Researcher: The target is a response regulatory domain-containing protein from Hyphomicrobiales, possibly just one domain of it, and the binder is a nanobody.

The target sequence: MNIQSILVVDDDENDQFICEYTIRKYDPSIRILKAFDGSEALDILHRETPDAIILDINMPVMNGFEFLDRYAEEFEVHAPVVAMLTSSHLGKDRERAMQYSFVKSYFEKPLQADHLRIMAELLDE

The starting nanobody: QVQLQESGGGLVQAGGSLRLSCAASGSIPTKVLMGWYRQAPGKQREFVAISAGSKSEYAGSVKGRFTISRDNAKNTVYLQMNSLEPEDTAVYYCNVWTEDGDYWGQGTQVTVSA

Structure prediction before any mutation:
């Protein structure tokens, strides 16, 4: 199954730019949705459910874990693949993120083609 | 069209340093990603480092040892490689990503001897 849409949640416009070009290089037909904080991400998710969410942990206002809590509590239907994308090497952050049933992967920045391939494979299940 | 010219490769002993340069010429957009990839014999090309605006990102295997930097006035990207190890031996490729294309240099050989 091909990924048709991805929501990228990251407050840093340069990280968003890296993700955009990586996704376009991987498959230019993928529709990219962008949110620059967790609140914007929740607003988008109330209107549509993407095939995947790429989520940064370290964001101001509403960090990635605060977003995951609200996404888990407030939504009955979740994106089939949520992947963390972070610069954190902390084992505690990985363990915490993987507690959410819809979080399927934990990747280190920057986004790479292999990450997208793994996410597409998870969608096939 | 973007054309890339790499330089700075060579032979160095383990623990040594090298600095790679890649000059980009042609029609270069203001919003551009510049980076470095490498390919060892018998392996697939792998990501090393990327620069986007003020953001720099690295492969885990080189983090702390390699530094990417960029001179926008000269459209040149650099890779400072410190604490080199034999496992860093590869052809290093400059890469420039634009919305119009994905451009690659011809590669420069880096060889790290034990």
């Amino acid at each position: 199954m091909n990924i048709q849409s991805i929501l990228v949640v990251d407050d840093d416009e340069n990280d968003q730019f890296i993700c955009e070009y990586t996704i376009r290089k991987y498959d230019p037909s993928i529709r990219i949705l962008k949110a620059f904080d967790g609140s914007e991400a929740l607003d988008i998710l109330h209107r549509e459910t993407p095939d995947a969410i790429i989520l940064d942990i370290n964001m101001p206002v509403m960090n990635g874990f605060e977003f995951l809590d609200r996404y888990a509590e407030e939504f009955e239907v979740h994106a089939p693949v949520v992947a963390m994308l972070t610069s954190s090497h902390l084992g505690k952050d990985r363990e915490r993120a993987m507690q959410y049933s819809f979080v399927k992967s934990y990747f280190e920045k920057p986004l790479q083609a292999d990450h997208l391939r793994i996410m597409a494979e998870l969608l096939d299940e | 069209q973007v054309q890339l010219q790499e330089s700075g490769g060579g032979l160095v002993q383990a623990g040594g340093s090298l600095r790679l340069s890649c000059a980009a010429s042609g029609s270069i957009p203001t919003k551009v990603l510049m980076g470095w990839y490498r390919q060892a014999p018998g392996k697939q090309r792998e990501f090393v480092a990327i620069s986007a605006g003020s953001k720099s990102e690295y492969a885990g295997s080189v983090k702390g040892r390699f530094t990417i930097s960029r001179d926008n006035a000269k459209n040149t990207v650099y890779l400072q490689m410190n604490s080199l190890e034999p496992e860093d031996t590869a052809v290093y490729y400059c890469n420039v990503w634009t919305e119009d294309g994905d451009y690659w240099g011809q590669g420069t050989q880096v060889t790290v001897s034990a």

Where is the site?

Modeller: It centres on a target helix carrying Asn14, Asp15, Phe17, Ile18, Glu20, Tyr21 and Lys25, with loop residues Asp12, Lys109 and Pro110 alongside. Numbering is sequential along each chain, with no antibody scheme. Every structure and effect on binding here is a prediction, presumably reasonable but not measured.

Researcher: What does T98N/E99R do? Neither CDR3 residue has a steady target contact to begin with.

Modeller: The modelled interaction gets stronger, and this variant becomes the running best. Arg99 lies against target Phe17 and Glu20 and forms a salt bridge with Glu20, while Asn98 only grazes Phe17. Reversing the charge beside an acid probably helps, though the swaps are not separated.

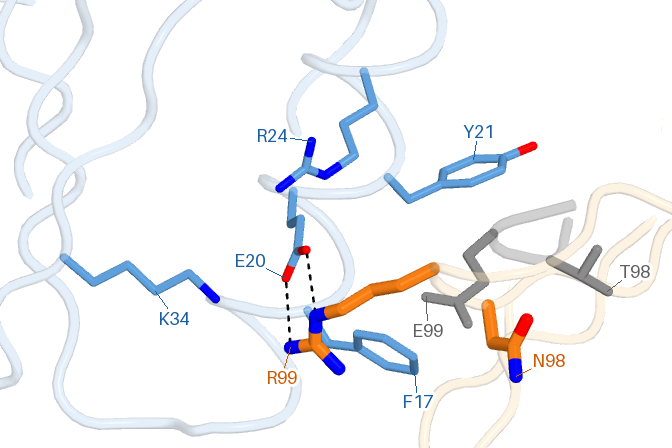
T98N/E99R near target Phe17 and Glu20, with old side chains gray, new ones orange and target residues blue. Dashes in these pictures mark polar contacts in a single prediction; the text follows the consensus of the predictions, so the two can differ.

Researcher: And A52N/R99I? Ala52 in CDR2 touches target Ile18 and hydrogen-bonds to Asn14 through its backbone; Arg99 holds the Glu20 bridge.

Modeller: The modelled interaction gets much weaker, with no reliable placement of the nanobody. Isoleucine cannot form that bridge, and a polar asparagine may suit Ile18 poorly.

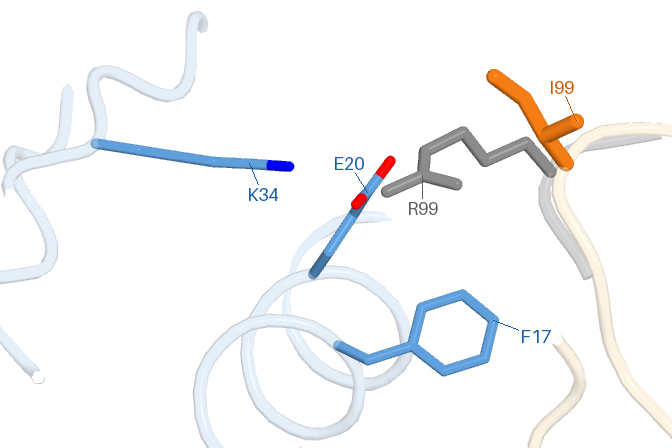
R99I laid onto the earlier pose, near target Phe17, Glu20 and Lys34.

Researcher: What about N98G, where the asparagine only grazes target Phe17?

Modeller: This gives a much weaker modelled interaction. Gly98 has no steady contact, and neighbouring Arg99 stops lying against Phe17 and Glu20. Glycine may loosen the loop that positions the arginine.

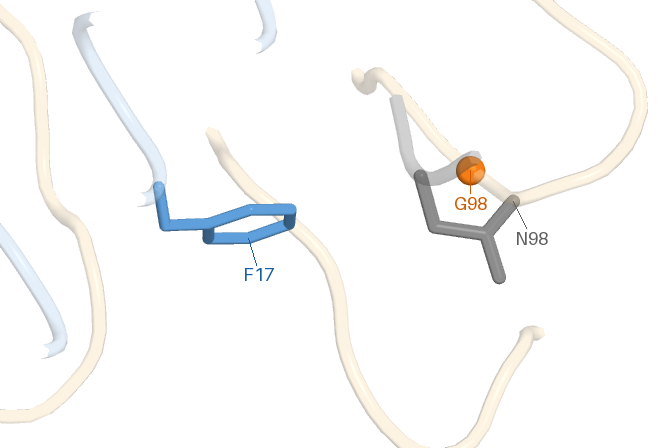
N98G beside target Phe17.

Researcher: How does A52M/R99I fare, replacing the alanine at target Ile18 and the arginine at Glu20?

Modeller: The modelled interaction weakens greatly. Met52 reaches target Asn14, Phe17 and Ile18, but Ile99 hardly meets Glu20. Extra contact at 52 apparently does not make up for the lost bridge, though methionine could share the blame.

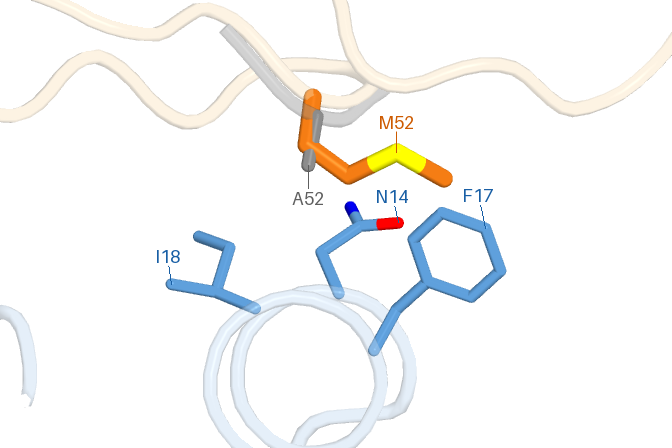
A52M among target Asn14, Phe17 and Ile18.

Researcher: Take K31F/E57Q/W97L/R99Y. Lys31 bridges to target Glu13, Glu57 rests on Lys109 and Pro110, Trp97 covers Phe17, Glu20, Tyr21 and Arg24, and Arg99 pairs with Glu20.

Modeller: The modelled interaction is far weaker, and the arrangement becomes uncertain. Removing both positive charges along with a broad aromatic surface is plausibly too much, but no single swap can be blamed.

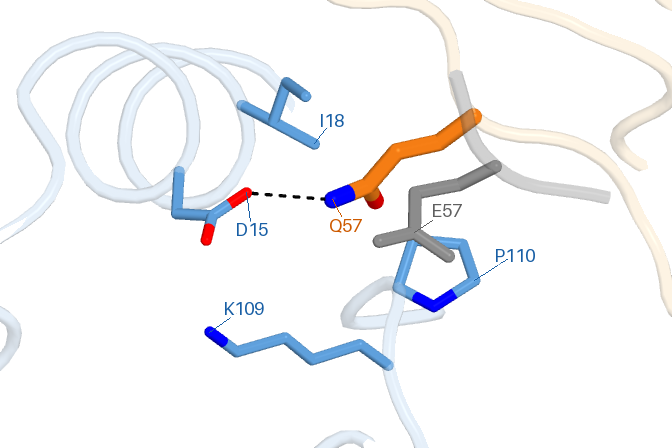
E57Q near target Asp15, Ile18, Lys109 and Pro110.

Researcher: And L33G? This CDR1 leucine sits against target Phe17, Ile18 and Tyr21.

Modeller: The modelled interaction gets much weaker. Gly33 just brushes Phe17, and binder Trp97 and Arg99 lose contact with target Arg24 and Phe17, respectively. Glycine probably leaves a hollow over the hydrophobic middle of the site.

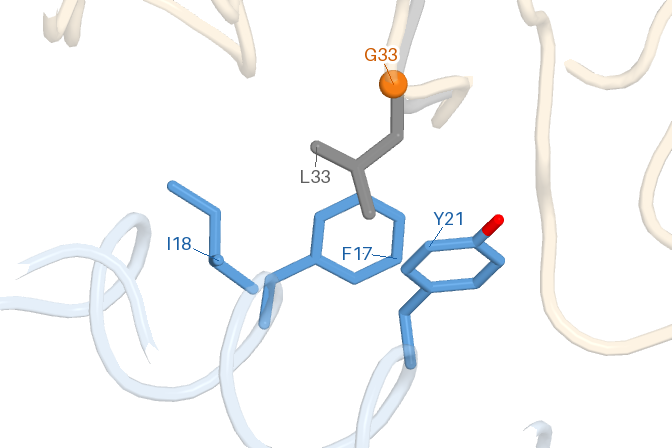
L33G facing target Phe17, Ile18 and Tyr21.

Researcher: What happens with N95G, where the asparagine hydrogen-bonds to target Tyr21?

Modeller: There is a large weakening of the modelled interaction. Gly95 makes no steady contact, binder Tyr37 and Ile50 lose Tyr21, and Trp97 loses Phe17. Such widespread change suggests that a side chain at 95 supports its neighbours, whether or not the hydrogen bond itself matters.

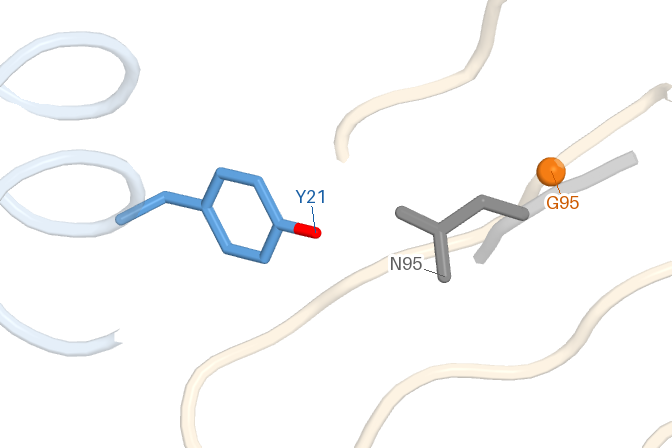
N95G beside target Tyr21.

Researcher: Consider A52T/E57G/N98R/D102Y. Ala52 meets target Ile18, Glu57 meets Lys109 and Pro110, Asn98 skims Phe17, and Asp102 bridges to Lys25.

Modeller: The modelled interaction comes out much weaker, without a trustworthy structure. Tyrosine cannot keep the Lys25 salt bridge and glycine may slacken CDR2, but the causes stay entangled.

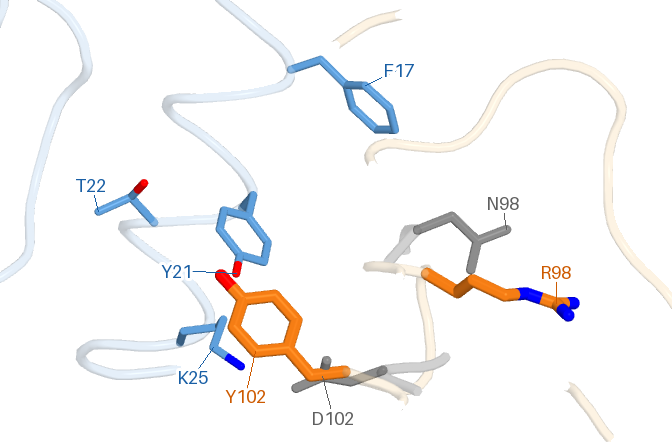
N98R/D102Y laid onto the earlier pose, near target Phe17, Tyr21 and Lys25.

Researcher: What about L33S/I50L/N95K/R99P? Leu33, Ile50 and Asn95 all contact target Tyr21, and Arg99 contacts Phe17 and Glu20.

Modeller: The nanobody finds no dependable position, and the modelled interaction weakens sharply. Serine offers little hydrophobic surface, while proline drops the charge and constrains the backbone; either could contribute.

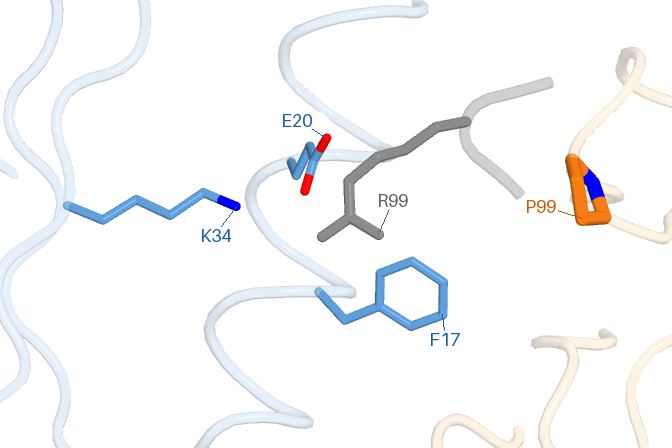
R99P laid onto the earlier pose, near target Phe17, Glu20 and Lys34.

Researcher: And R99Y alone, replacing the arginine against target Phe17 and Glu20?

Modeller: The modelled interaction gets far weaker, with the placement unresolved. This isolates position 99: in this design, an aromatic ring cannot stand in for arginine, probably because it lacks the charge to pair with Glu20.

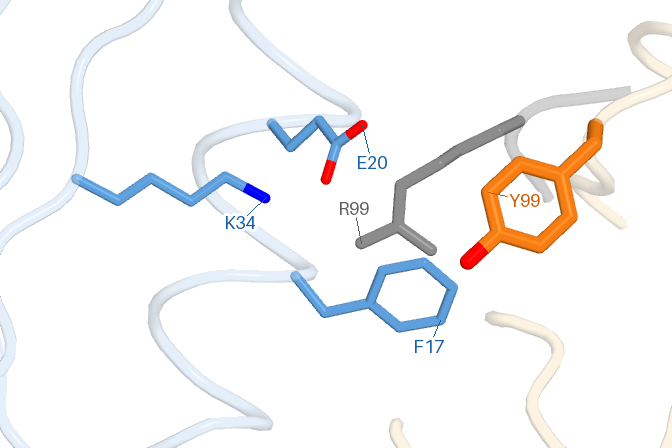
R99Y laid onto the earlier pose, near target Phe17, Glu20 and Lys34.

Researcher: How about L33A/K55T/W97M/R99Y? Leu33 and Trp97 cover target Phe17 and Tyr21, Lys55 bridges to Asp12 and Asp15, and Arg99 bridges to Glu20.

Modeller: The modelled interaction gets weaker, though less so than with R99Y alone. Thr55 hydrogen-bonds to target Asp12 and Asn14, and Tyr99 to Glu20. Ala33 makes only faint contact, and Met97 keeps just Tyr21. Hydrogen bonds may partly replace the salt bridges, but the contacts do not explain why Tyr99 is better tolerated here.

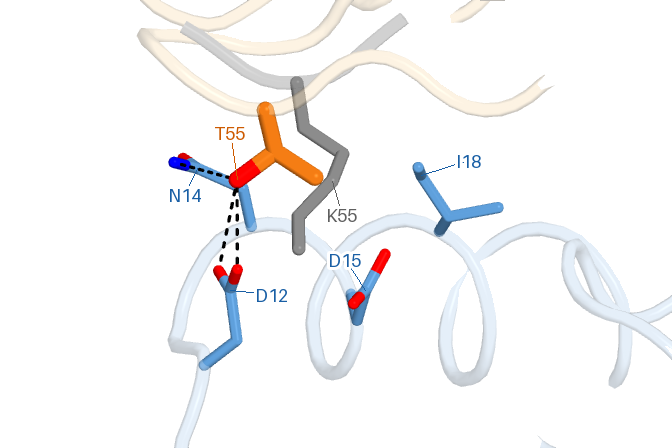
K55T near target Asp12, Asn14, Asp15 and Ile18.

Researcher: Take L33W/G53Y/S54N/Y58F. Leu33 meets target Phe17, Ile18 and Tyr21, Gly53 and Ser54 brush Asn14, and Tyr58 brushes Pro110.

Modeller: A much weaker modelled interaction results, with no credible arrangement. The large rings at 33 and 53 may crowd the target helix.

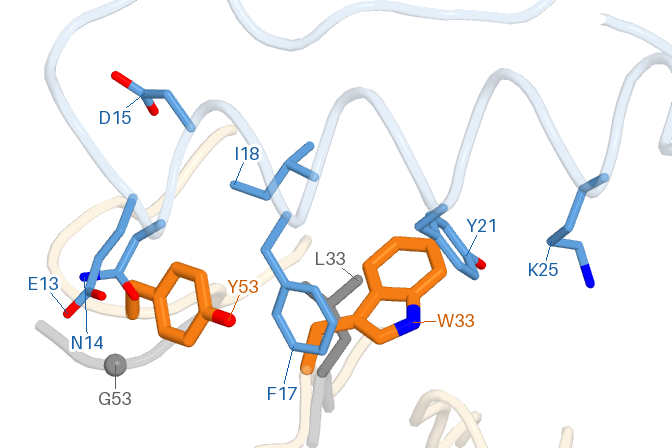
L33W/G53Y laid onto the earlier pose, near target Asn14, Phe17, Ile18 and Tyr21.

Researcher: What does E57Y do? The CDR2 glutamate rests on target Lys109 and Pro110, close to the similarly charged Asp15.

Modeller: It makes the modelled interaction stronger and joins the running best. Tyr57 keeps Lys109 and Pro110, adds contact with Ile18 and hydrogen-bonds to Asp15. The gain likely comes from exchanging repulsion for a hydrogen bond while the ring covers nonpolar surface.

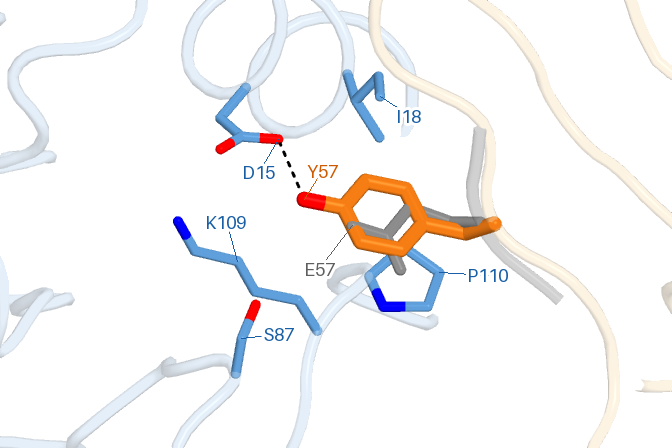
E57Y among target Asp15, Ile18, Lys109 and Pro110.

Researcher: And A52V/N95I/G101A/D102E? Ala52 touches target Ile18, Asn95 hydrogen-bonds to Tyr21, Gly101 has no steady contact, and Asp102 bridges to Lys25.

Modeller: The modelled interaction gets stronger, so all four swaps enter the running best. Val52 meets target Asn14, Phe17 and Ile18. The longer Glu102 keeps the Lys25 bridge and hydrogen-bonds to Tyr21, which Ile95 only skims; Ala101 makes no steady contact. Better filling and reach may explain it, though credit cannot be divided. The hydrogen bond from 95 is evidently dispensable here.

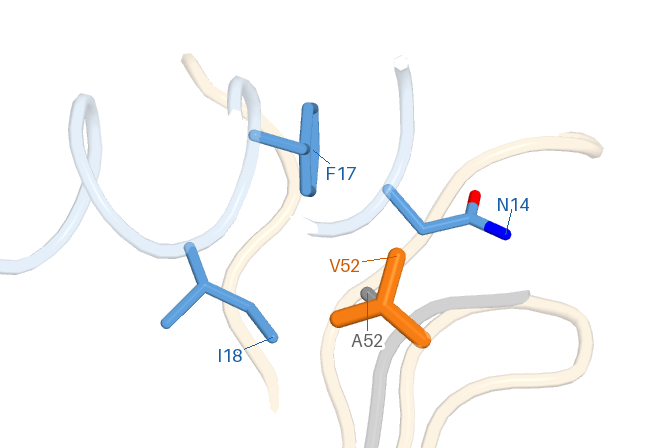
A52V against target Asn14, Phe17 and Ile18.

Researcher: What about T30G/S56I? Neither residue steadily touches the target.

Modeller: The modelled interaction is essentially unchanged, and the running best stays. The new residues make no steady contact either, which probably explains their tolerance, although binder Ile95 settles against target Tyr21.

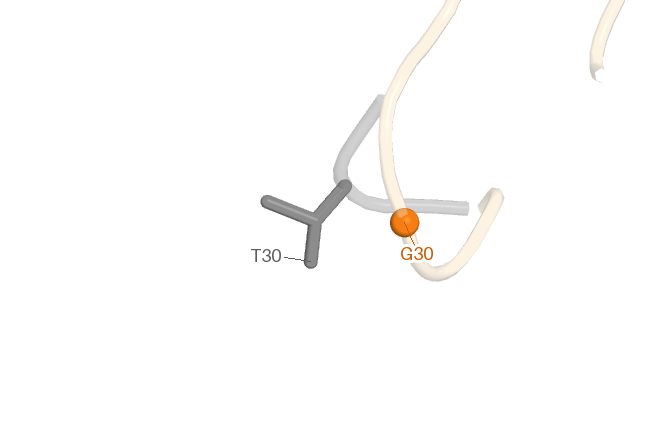
T30G, with no target residue close enough to draw.

Researcher: How does L33D/V52T fare? Leu33 lies against target Phe17 and Tyr21, and Val52 against Asn14, Phe17 and Ile18.

Modeller: The modelled interaction weakens greatly, leaving the placement in doubt. Both swaps put polar groups against hydrophobic surface, and burying aspartate's charge is likely to be especially costly.

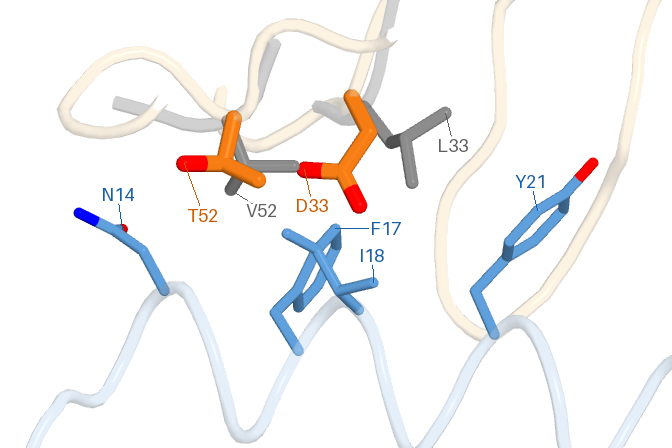
L33D/V52T laid onto the earlier pose, near target Asn14, Phe17, Ile18 and Tyr21.

Researcher: And K55A/E102Q? Lys55 bridges to target Asp12 and Asp15, while Glu102 bridges to Lys25 and hydrogen-bonds to Tyr21.

Modeller: The modelled interaction becomes much weaker. Ala55 touches only target Asn14, and Gln102 touches Lys25 without a salt bridge. Binder Leu33 and Trp97 also lose Phe17, suggesting that the charge pairs at the two ends help seat the middle.

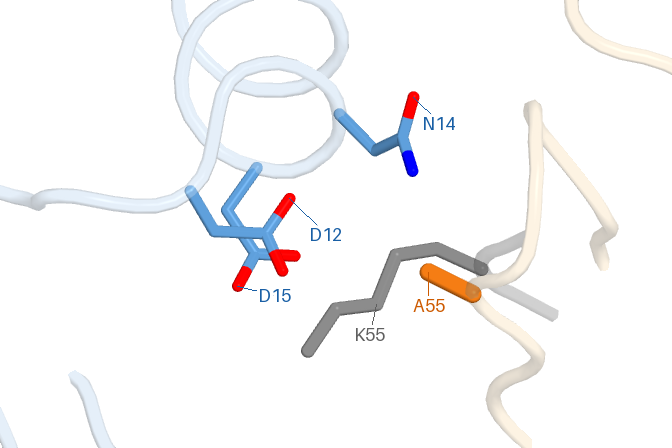
K55A near target Asp12, Asn14 and Asp15.

Researcher: Consider V52Y/Y57W. Val52 meets target Asn14, Phe17 and Ile18; Tyr57 hydrogen-bonds to Asp15 and touches Ile18, Lys109 and Pro110.

Modeller: This leaves the modelled interaction far weaker. Tyr52 keeps valine's partners, but Trp57 loses the hydrogen bond and Lys109. Binder Lys31 also loses contact with Phe17, and Glu102 no longer rests on Tyr21, so the extra bulk may disturb the fit.

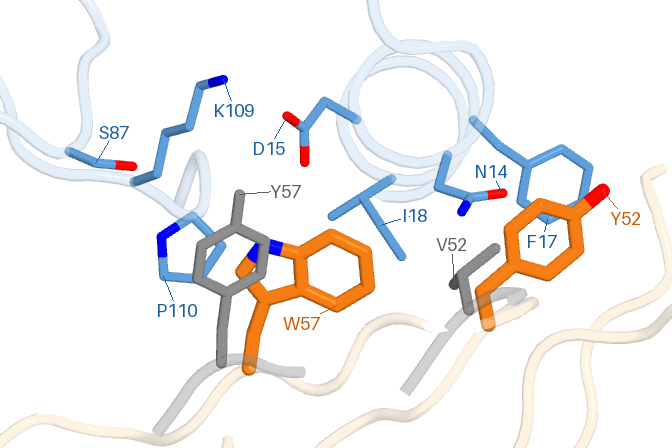
V52Y/Y57W near target Asp15, Phe17, Ile18 and Pro110.

Researcher: What about K31R/L33M/V52T/R99L? Lys31 bridges to target Glu13 and Arg99 to Glu20; Leu33 covers Phe17 and Tyr21, and Val52 covers Asn14, Phe17 and Ile18.

Modeller: The modelled interaction gets much weaker. Arg31 hydrogen-bonds to the backbone of Glu13 instead of bridging, Met33 loses Tyr21, and Thr52 keeps only Asn14. Leu99 touches Phe17, Glu20 and Tyr21 but has no charge. Lost charge pairing and poorer hydrophobic fit probably add up.

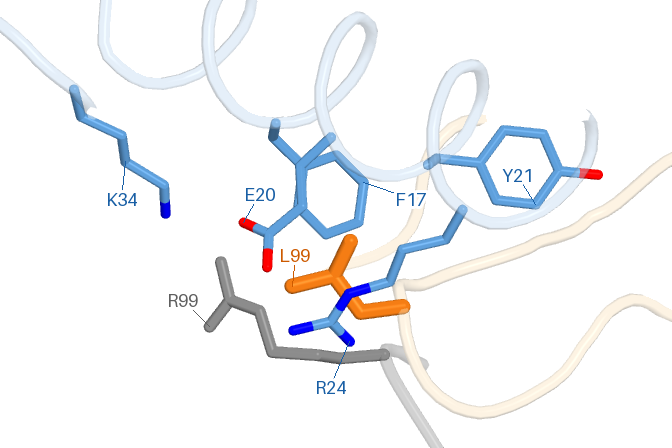
R99L near target Phe17, Glu20, Tyr21 and Arg24.

Researcher: Which design is best overall?

Modeller: The one carrying A52V/E57Y/N95I/T98N/E99R/G101A/D102E. Its modelled interaction is far stronger than the starting design's, and its interface is predicted with confidence.

Its sequence: QVQLQESGGGLVQAGGSLRLSCAASGSIPTKVLMGWYRQAPGKQREFVAISVGSKSYYAGSVKGRFTISRDNAKNTVYLQMNSLEPEDTAVYYCIVWNRDAEYWGQGTQVTVSA

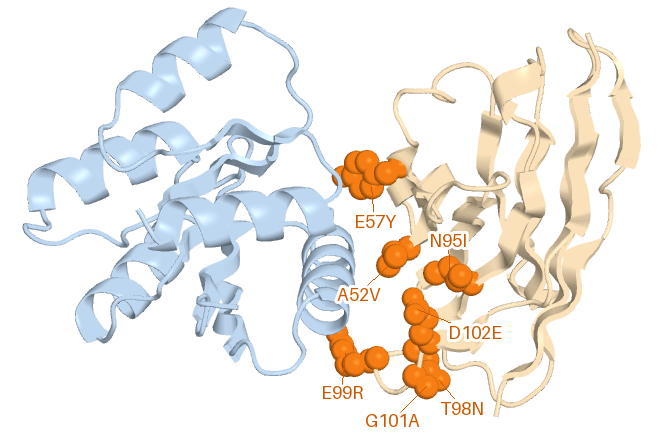
The final complex, target pale blue and binder pale orange, with side chains that differ from the start as orange spheres.

Researcher: So what does this target want from a binder?

Modeller: The predictions favor a hydrophobic centre flanked by matched charges. Binder Leu33, Val52 and Trp97 together cover target Phe17, Ile18 and Tyr21, with moderately sized nonpolar side chains at 33 and 52 and a broad ring at 97. Binder Tyr57 hydrogen-bonds to target Asp15 and joins binder Phe47 and Ile50 against Pro110.

Around that centre, they favor binder Arg99 opposite target Glu20, Lys55 opposite Asp12 and Asp15, Lys31 opposite Glu13, and Glu102 opposite Lys25. Single swaps support the choices at 33, 57 and 99; the others rest on contacts and combined swaps.

They disfavor neutralizing those charges, an acid at 57, and glycine at 33, 95 or 98. With less certainty, they also argue against polar or much bulkier residues at 33 and 52.